Redesigning a minibinder against an alphaproteobacterial oxidoreductase

A phenylalanine on a target loop, touched by two binder helices, lay at the centre of this site on an oxidoreductase from Alphaproteobacteria. Every structure and binding outcome here was predicted from a computed interface, not measured.

Target sequence: MFKHTVKDVFTPAECAEIIALAENAEMTDGGLVGGVQHAIRRARISWLDDQGSAAFVMDRILATVAAANREAFQFDITDFKERLQVAAYDETDEGHYDWHSDIGDGPIARQRKLTIVVQLTPPAHYDGGSLDLDLGSTKWSAPREQGSATLFASFMLHRVTPVSSGRRYSLTCWCHGPSFR

Starting 71-residue minibinder: MDKKELLRIFGYSDLENLYDMIVFGVKSNLSEELVLKMVKHFNPEFYEEFVKYLENGGSFEDFLEEFEDLF

In silico complex, binder last:
């Protein structure tokens, strides 16, 4: 299986807390480094600490990934080498992330196997900002419910459509492992 | 496809990810169209070579068997 959804990973109160943690940790421009890819993403990001008041976030993500992996993917996930990322996509600049896979340059991003994205913002608070996956002949849009998660293989092409009103926050974790064999 | 030539052009790391991407596509029963979109997005130059390989009678499975000893 290459995608899976989970309801109620975080409560609304927990989603609001995660947003607050990200804003207190200073959000920076998440545009792509390297010039040529500059126009692909317009977002602000924060990397959450996995200790202290933020520890519950990583613990919940690990449990959610483990359960989804047993049920749906059965990938050989050996590591979580990256901090959790909170991204904000804002109406003021039509925040977006165009079609991409999560397989990046460098030794850590090359090893990404499974991606989990949590919807943090109540769906009534923004327009646009759809998480879409390219399934070949069709496009699939992830559920928008606050606190729900979508998991997908990191090779899958996906996007966040432009935010036309409000601001969308999401939480992402990348899970790492050896080559599929 | 010539393994030595591909390693020289694309490098081991990129070829490993391309191989892994195609393994994933085959094992997950993704359509060939979707896997080719993923390959093209990751490395357009390799995509062009891989399409030629397919047009000349190769298959996804043939590629995986030929290159399995590198990865």
């Amino acid at each position: 299986m290459f995608k899976h959804t989970v309801k109620d990973v975080f409560t609304p109160a927990e989603c609001a807390e995660i947003i607050a943690l990200a804003e207190n940790a200073e959000m920076t421009d998440g545009g792509l480094v390297g010039g040529v890819q500059h126009a692909i993403r317009r977002a602000r990001i924060s990397w959450l600490d996995d200790q202290g008041s933020a520890a519950f976030v990583m613990d919940r993500i690990l449990a959610t990934v483990a359960a989804a992996n047993r049920e749906a993917f059965q990938f050989d996930i050996t590591d979580f080498k990256e901090r959790l990322q909170v991204a904000a996509y804002d109406e003021t600049d039509e925040g977006h992330y165009d079609w991409h896979s999560d397989i990046g340059d460098g030794p850590i991003a090359r090893q990404r196997k499974l991606t989990i994205v949590v919807q943090l913002t109540p769906p009534a608070h923004y327009d646009g900002g759809s998480l879409d996956l390219d399934l070949g002949s069709t496009k699939w849009s992830a559920p928008r419910e606050q606190g729900s998660a979508t998991l997908f293989a990191s090779f899958m092409l996906h996007r966040v459509t432009p935010v036309s009103s409000g601001r969308r926050y999401s939480l992402t974790c990348w899970c790492h492992g050896p080559s599929f064999r | 496809m010539d393994k030595k030539e591909l390693l020289r052009i694309f490098g081991y790391s990129d070829l490993e990810n391309l191989y892994d991407m195609i393994v994933f596509g085959v094992k997950s029963n993704l359509s060939e169209e979707l896997v080719l979109k993923m390959v093209k997005h990751f490395n357009p130059e390799f995509y062009e070579e891989f399409v030629k390989y397919l047009e000349n009678g190769g298959s996804f499975e043939d590629f995986l068997e030929e290159f399995e000893d590198l990865f």

That residue, Phe155, shared the site with the target's hydrophobic Phe2 and Phe180 and charged Arg110, Lys113 and Asp134. The binder met them with helix 2, helix 3 and the connecting loop. Each step made replacements in the reference, the best design so far.

1. Asp20Thr changed a helix 2 residue that formed a salt bridge with target Lys113, contacted Phe155 and Ser179, and hydrogen-bonded to the Phe180 backbone. Our model suggested that it hindered recognition of the target, and it was dropped. Threonine touched only target Ser179 and Phe180. Losing the charge pair and hydrogen bond probably explained the cost.

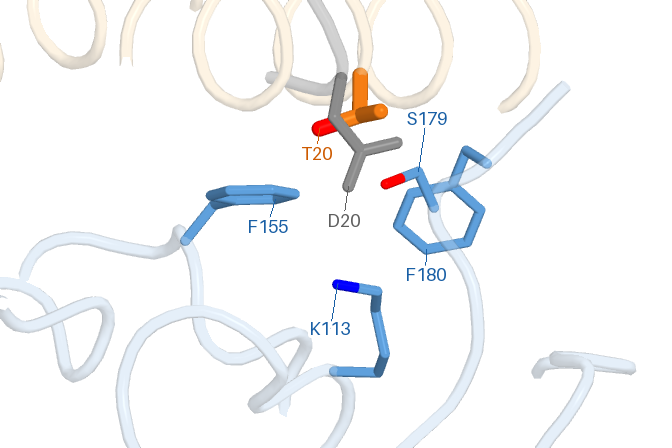
Asp20Thr, with the old side chain gray, the new one orange, and target Lys113, Phe155, Ser179 and Phe180 blue. Each close-up shows one of several predicted models, with close polar atoms joined by dashes; the text follows the consensus of the predictions, so the two can differ.

2. Leu30Gln altered the binder loop where it rested against target Phe2. Predicted binding worsened greatly, so leucine stayed. Glutamine still reached Phe2, but its polar amide was presumably a poorer partner for the ring than leucine's branched hydrocarbon.

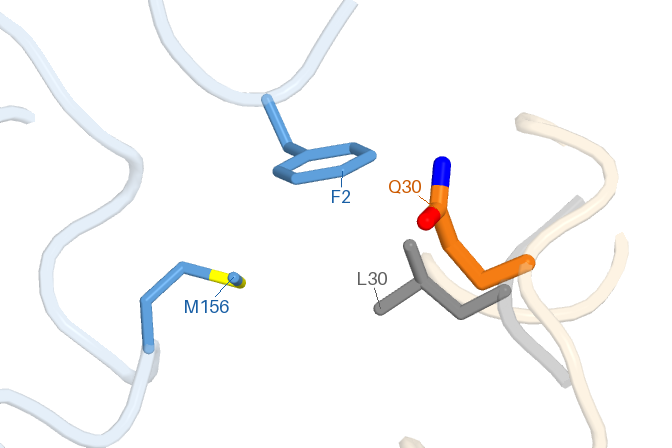
Leu30Gln beside target Phe2 and Met156.

3. Met21Phe and Phe24Trp enlarged two helix 2 residues. Met21 had touched target Phe155, while Phe24 lay among target Phe2, Phe75, Ala153, Phe155 and Phe180. Relative to the reference, the variant sharply reduced predicted binding and was discarded. It could not be placed reliably on the target. Crowding was plausible, but neither replacement could be blamed individually.

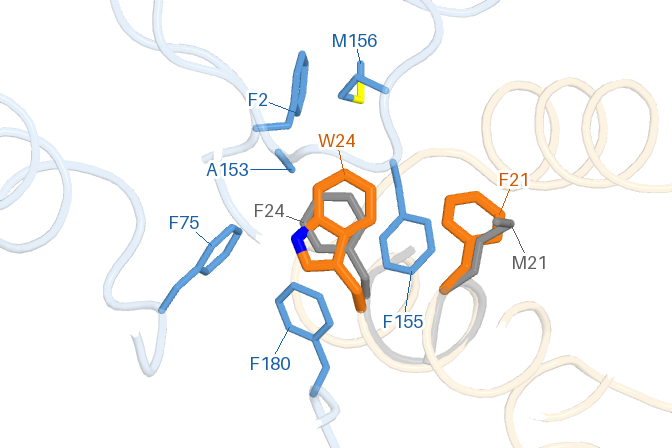
Met21Phe and Phe24Trp with target Phe2, Phe75, Phe155 and Phe180.

4. Asp14Thr and Asn17Met replaced two helix 2 partners of target Arg110, which had supplied a salt bridge and a hydrogen bond to its backbone, respectively. Our model suggested that the pair enhanced recognition, and both entered the reference. Thr14 had no lasting contact, whereas Met17 lay against target Ile103, Arg110 and Phe155. Nonpolar packing may have outweighed the lost polar bonds, although neither replacement was tested alone.

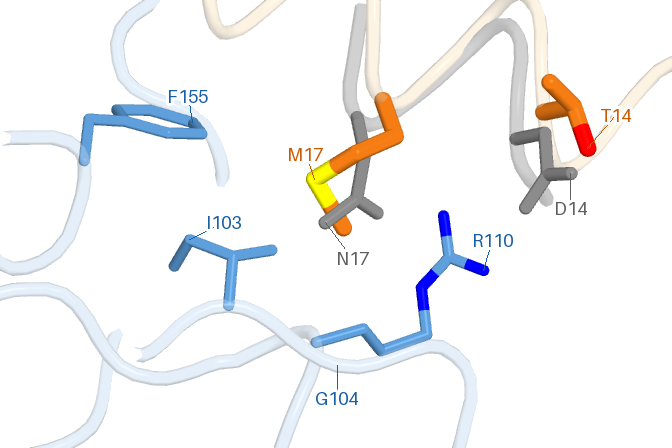
Asp14Thr and Asn17Met with target Ile103, Gly104, Arg110 and Phe155.

5. Glu16Ser removed a helix 2 carboxylate that now paired with target Arg110. Predicted binding held, and the reference kept glutamate. Serine only grazed Arg110, suggesting that this salt bridge contributed little, as is common when water competes for the charges.

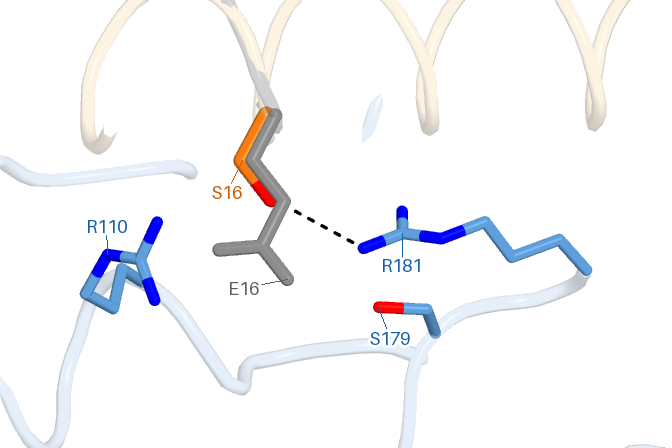
Glu16Ser with target Arg110, Ser179 and Arg181.

6. Leu30Phe put a ring at the loop position touching target Phe2. Its computed effect was a large reduction in binding, and it was rejected. Phenylalanine contacted target Phe2 and Met156, while binder Phe24 lost its own contact with Met156. The flat ring may have disturbed packing that leucine's shape allowed.

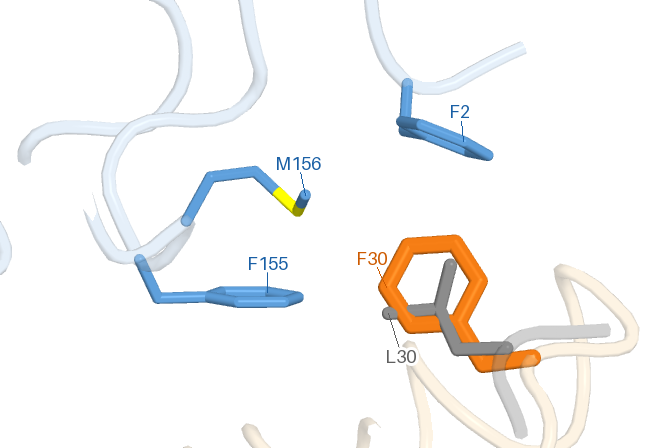
Leu30Phe with target Phe2, Phe155 and Met156.

7. Leu34Phe changed a helix 3 residue lying along target Asp134, Leu135 and Gly136. Our model suggested that it severely hindered recognition, so the reference stood. Phenylalanine kept target Leu135 but traded the other contacts for Met156, and binder Phe24 and Met38 each lost some packing. The ring probably fitted this surface less well than leucine.

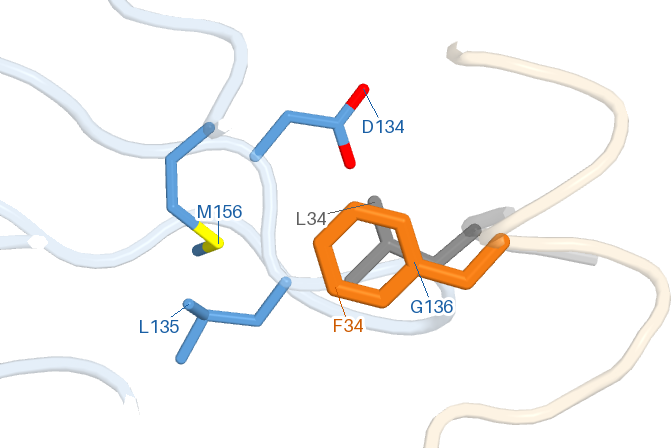
Leu34Phe with target Asp134, Leu135, Gly136 and Met156.

8. Asp20Glu lengthened the helix 2 acid that paired with target Lys113, touched Phe155, Ser179 and Phe180, and bonded to the Phe180 backbone. Predicted binding improved, making this the reference. Glutamate preserved those interactions and added a hydrogen bond to target Ser179, while binder Lys27 shifted its hydrogen bond from the backbone of target Phe180 to that of Arg181. The extra methylene probably positioned the charge more comfortably.

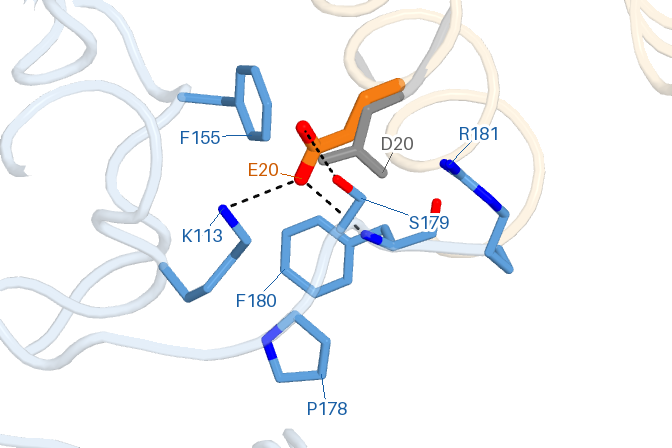
Asp20Glu with target Lys113, Phe155, Ser179, Phe180 and Arg181.

9. Lys27Arg and Leu34Glu came together. Lys27, on helix 2, had leaned on target Arg181 and bonded to its backbone, and Leu34 had covered target Asp134 through Gly136. The variant greatly reduced modelled binding and was set aside. Arg27 retained only the hydrogen bond, and Glu34 touched only target Leu135. An acid near target Asp134 may have been repelled, but the two effects were not separated.

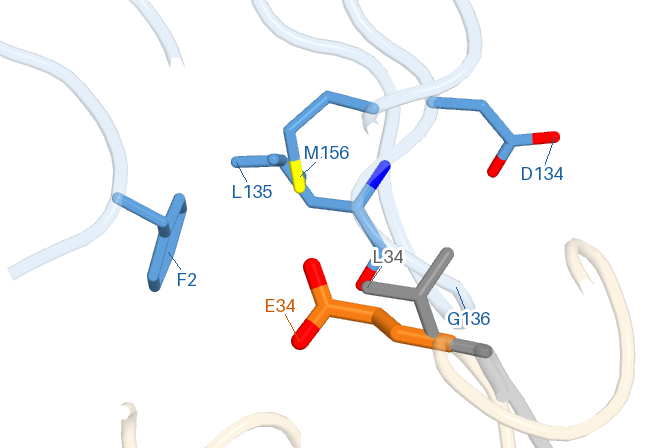
Leu34Glu with target Asp134, Leu135, Gly136 and Met156.

10. Phe42Lys replaced a helix 3 ring that only brushed target Asp105. Our model suggested that it enhanced recognition, and it was carried forward. Lysine hydrogen-bonded to the backbones of target Ser101 and Ile103 and to the Ser101 side chain. A flexible donor apparently suited this loop better than an underused ring, even though some contacts elsewhere lapsed, including binder Glu20's hydrogen bond to target Ser179.

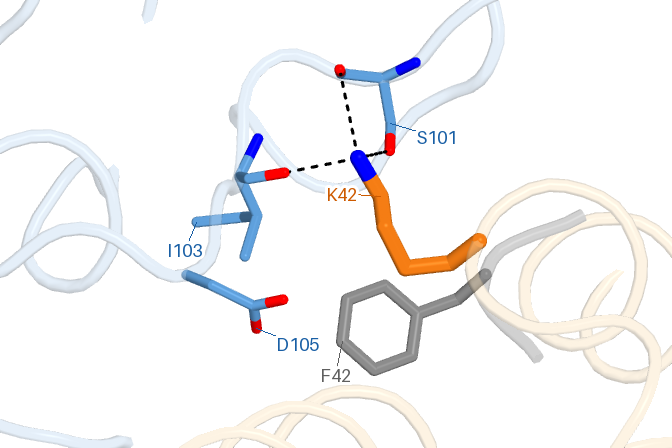
Phe42Lys with target Ser101, Ile103 and Asp105.

11. Glu20Trp and Leu34Asn altered both helices. Glu20 had formed salt bridges with target Arg110 and Lys113 alongside its contacts with Phe155, Ser179 and Phe180, while Leu34 lay on target Asp134 through Gly136. Predicted binding worsened sharply, and neither was kept. Trp20 bonded to target Ser179 and touched Phe180 but made no salt bridges, and Asn34 missed target Asp134. Lost charge pairing and poorer hydrophobic packing could both have contributed.

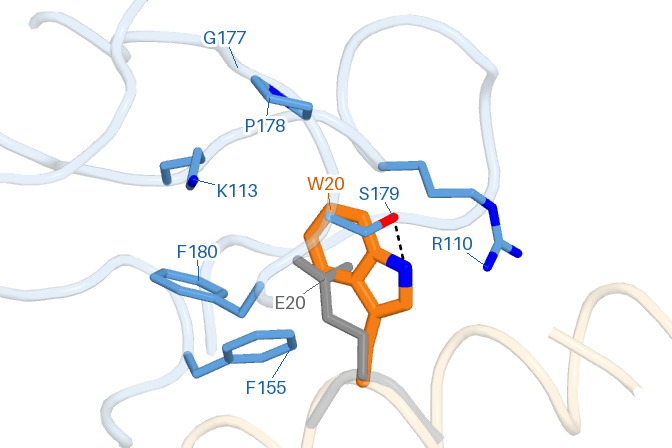
Glu20Trp with target Arg110, Lys113, Phe155, Ser179 and Phe180.

12. Leu30Trp placed a double ring at the loop contact with target Phe2. It reduced computed binding, leaving the reference unchanged. Tryptophan touched target Phe2 and Met156, and binder Phe24 again lost Met156. Leucine's shape seemed preferred, although the contacts did not explain why tryptophan cost less than phenylalanine had.

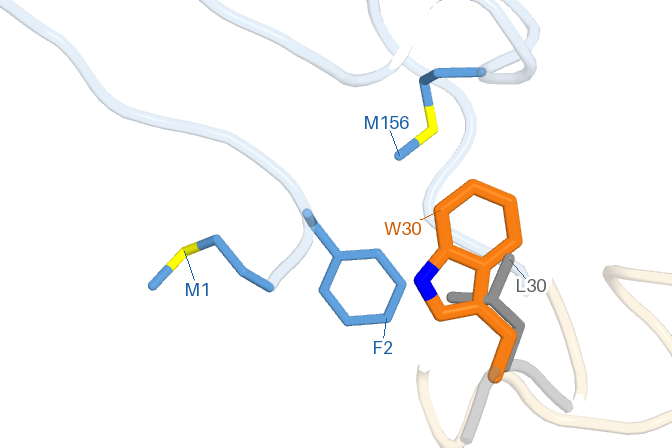
Leu30Trp with target Met1, Phe2 and Met156.

13. Phe24Ile and Lys27Glu changed the helix 2 ring nestled among target Phe75, Ala153, Phe155, Met156 and Phe180, and the lysine holding target Arg181. Our model suggested that they strongly hindered recognition, and both were dropped. No dependable arrangement of the complex emerged. An underfilled hydrophobic patch, the charge reversal, or both might have been responsible.

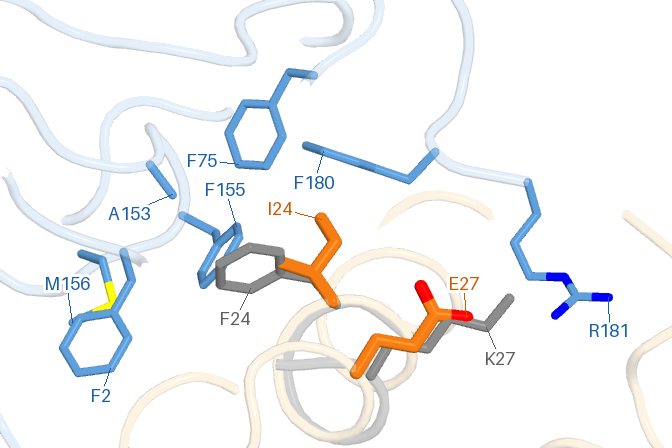
Phe24Ile and Lys27Glu with target Phe75, Phe155, Phe180 and Arg181.

14. Phe24Trp, alone this time, enlarged the ring in that same patch. Predicted binding held, and the reference retained phenylalanine. Tryptophan exchanged target Phe75 for Phe2 and kept the other contacts. The patch apparently accepted either ring, which pointed to Met21Phe or the combination as the problem in step 3, though the reference had since changed.

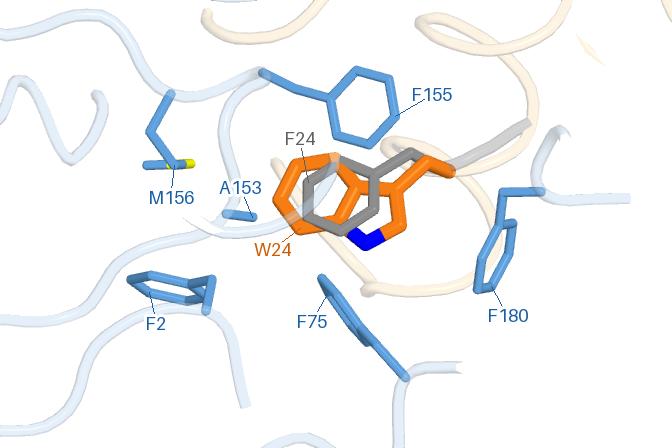
Phe24Trp with target Phe2, Phe75, Ala153, Phe155, Met156 and Phe180.

15. Ser13Pro and Lys37Arg replaced a helix 2 serine that skimmed target Asp105 and Arg110, and a helix 3 lysine that paired with target Asp134 and bonded to the Gly136 backbone. The variant did essentially nothing to predicted binding and was not adopted. Proline remained peripheral and arginine reproduced lysine's interactions, which likely explained the tolerance.

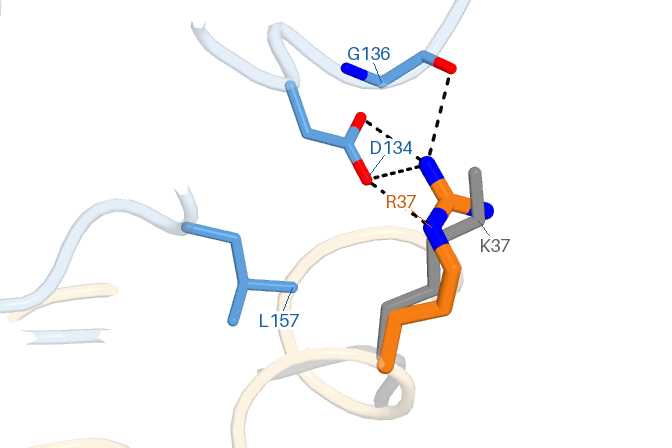
Lys37Arg with target Asp134, Gly136 and Leu157.

The best design was the reference from step 10, carrying Asp14Thr, Asn17Met, Asp20Glu and Phe42Lys. It was predicted to bind far better than the starting design, with a confidently modelled interface.

Final sequence: MDKKELLRIFGYSTLEMLYEMIVFGVKSNLSEELVLKMVKHKNPEFYEEFVKYLENGGSFEDFLEEFEDLF

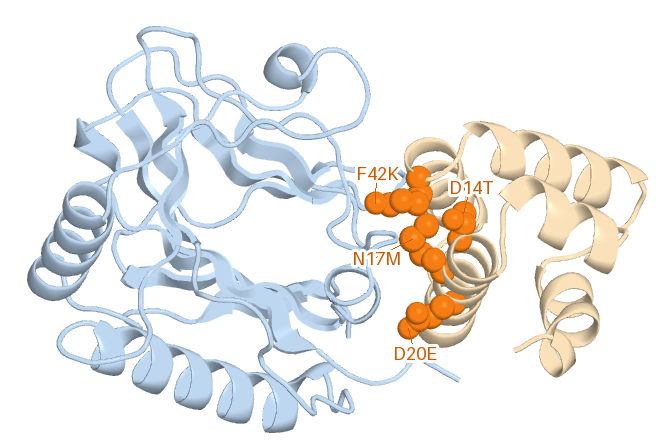
The final complex, with the target pale blue, the binder pale orange, and side chains differing from the start as orange spheres.

On binder helix 2, the predictions favored glutamate at 20, reaching target Lys113, Arg110 and the Phe180 backbone, and phenylalanine or tryptophan at 24, against the patch around target Phe155. They also favored Met17 together with Thr14, while Met21 and Lys27 remained against target Phe155 and Arg181, respectively. Along the loop and helix 3, they favored leucines at 30 and 34 and lysine at 42 for target Ser101 and Ile103, and accepted lysine or arginine at 37 opposite target Asp134. They argued against removing the acid at 20, putting aromatic or polar side chains at 30 or 34, enlarging 21 and 24 together, or combining a smaller residue at 24 with an acid at 27.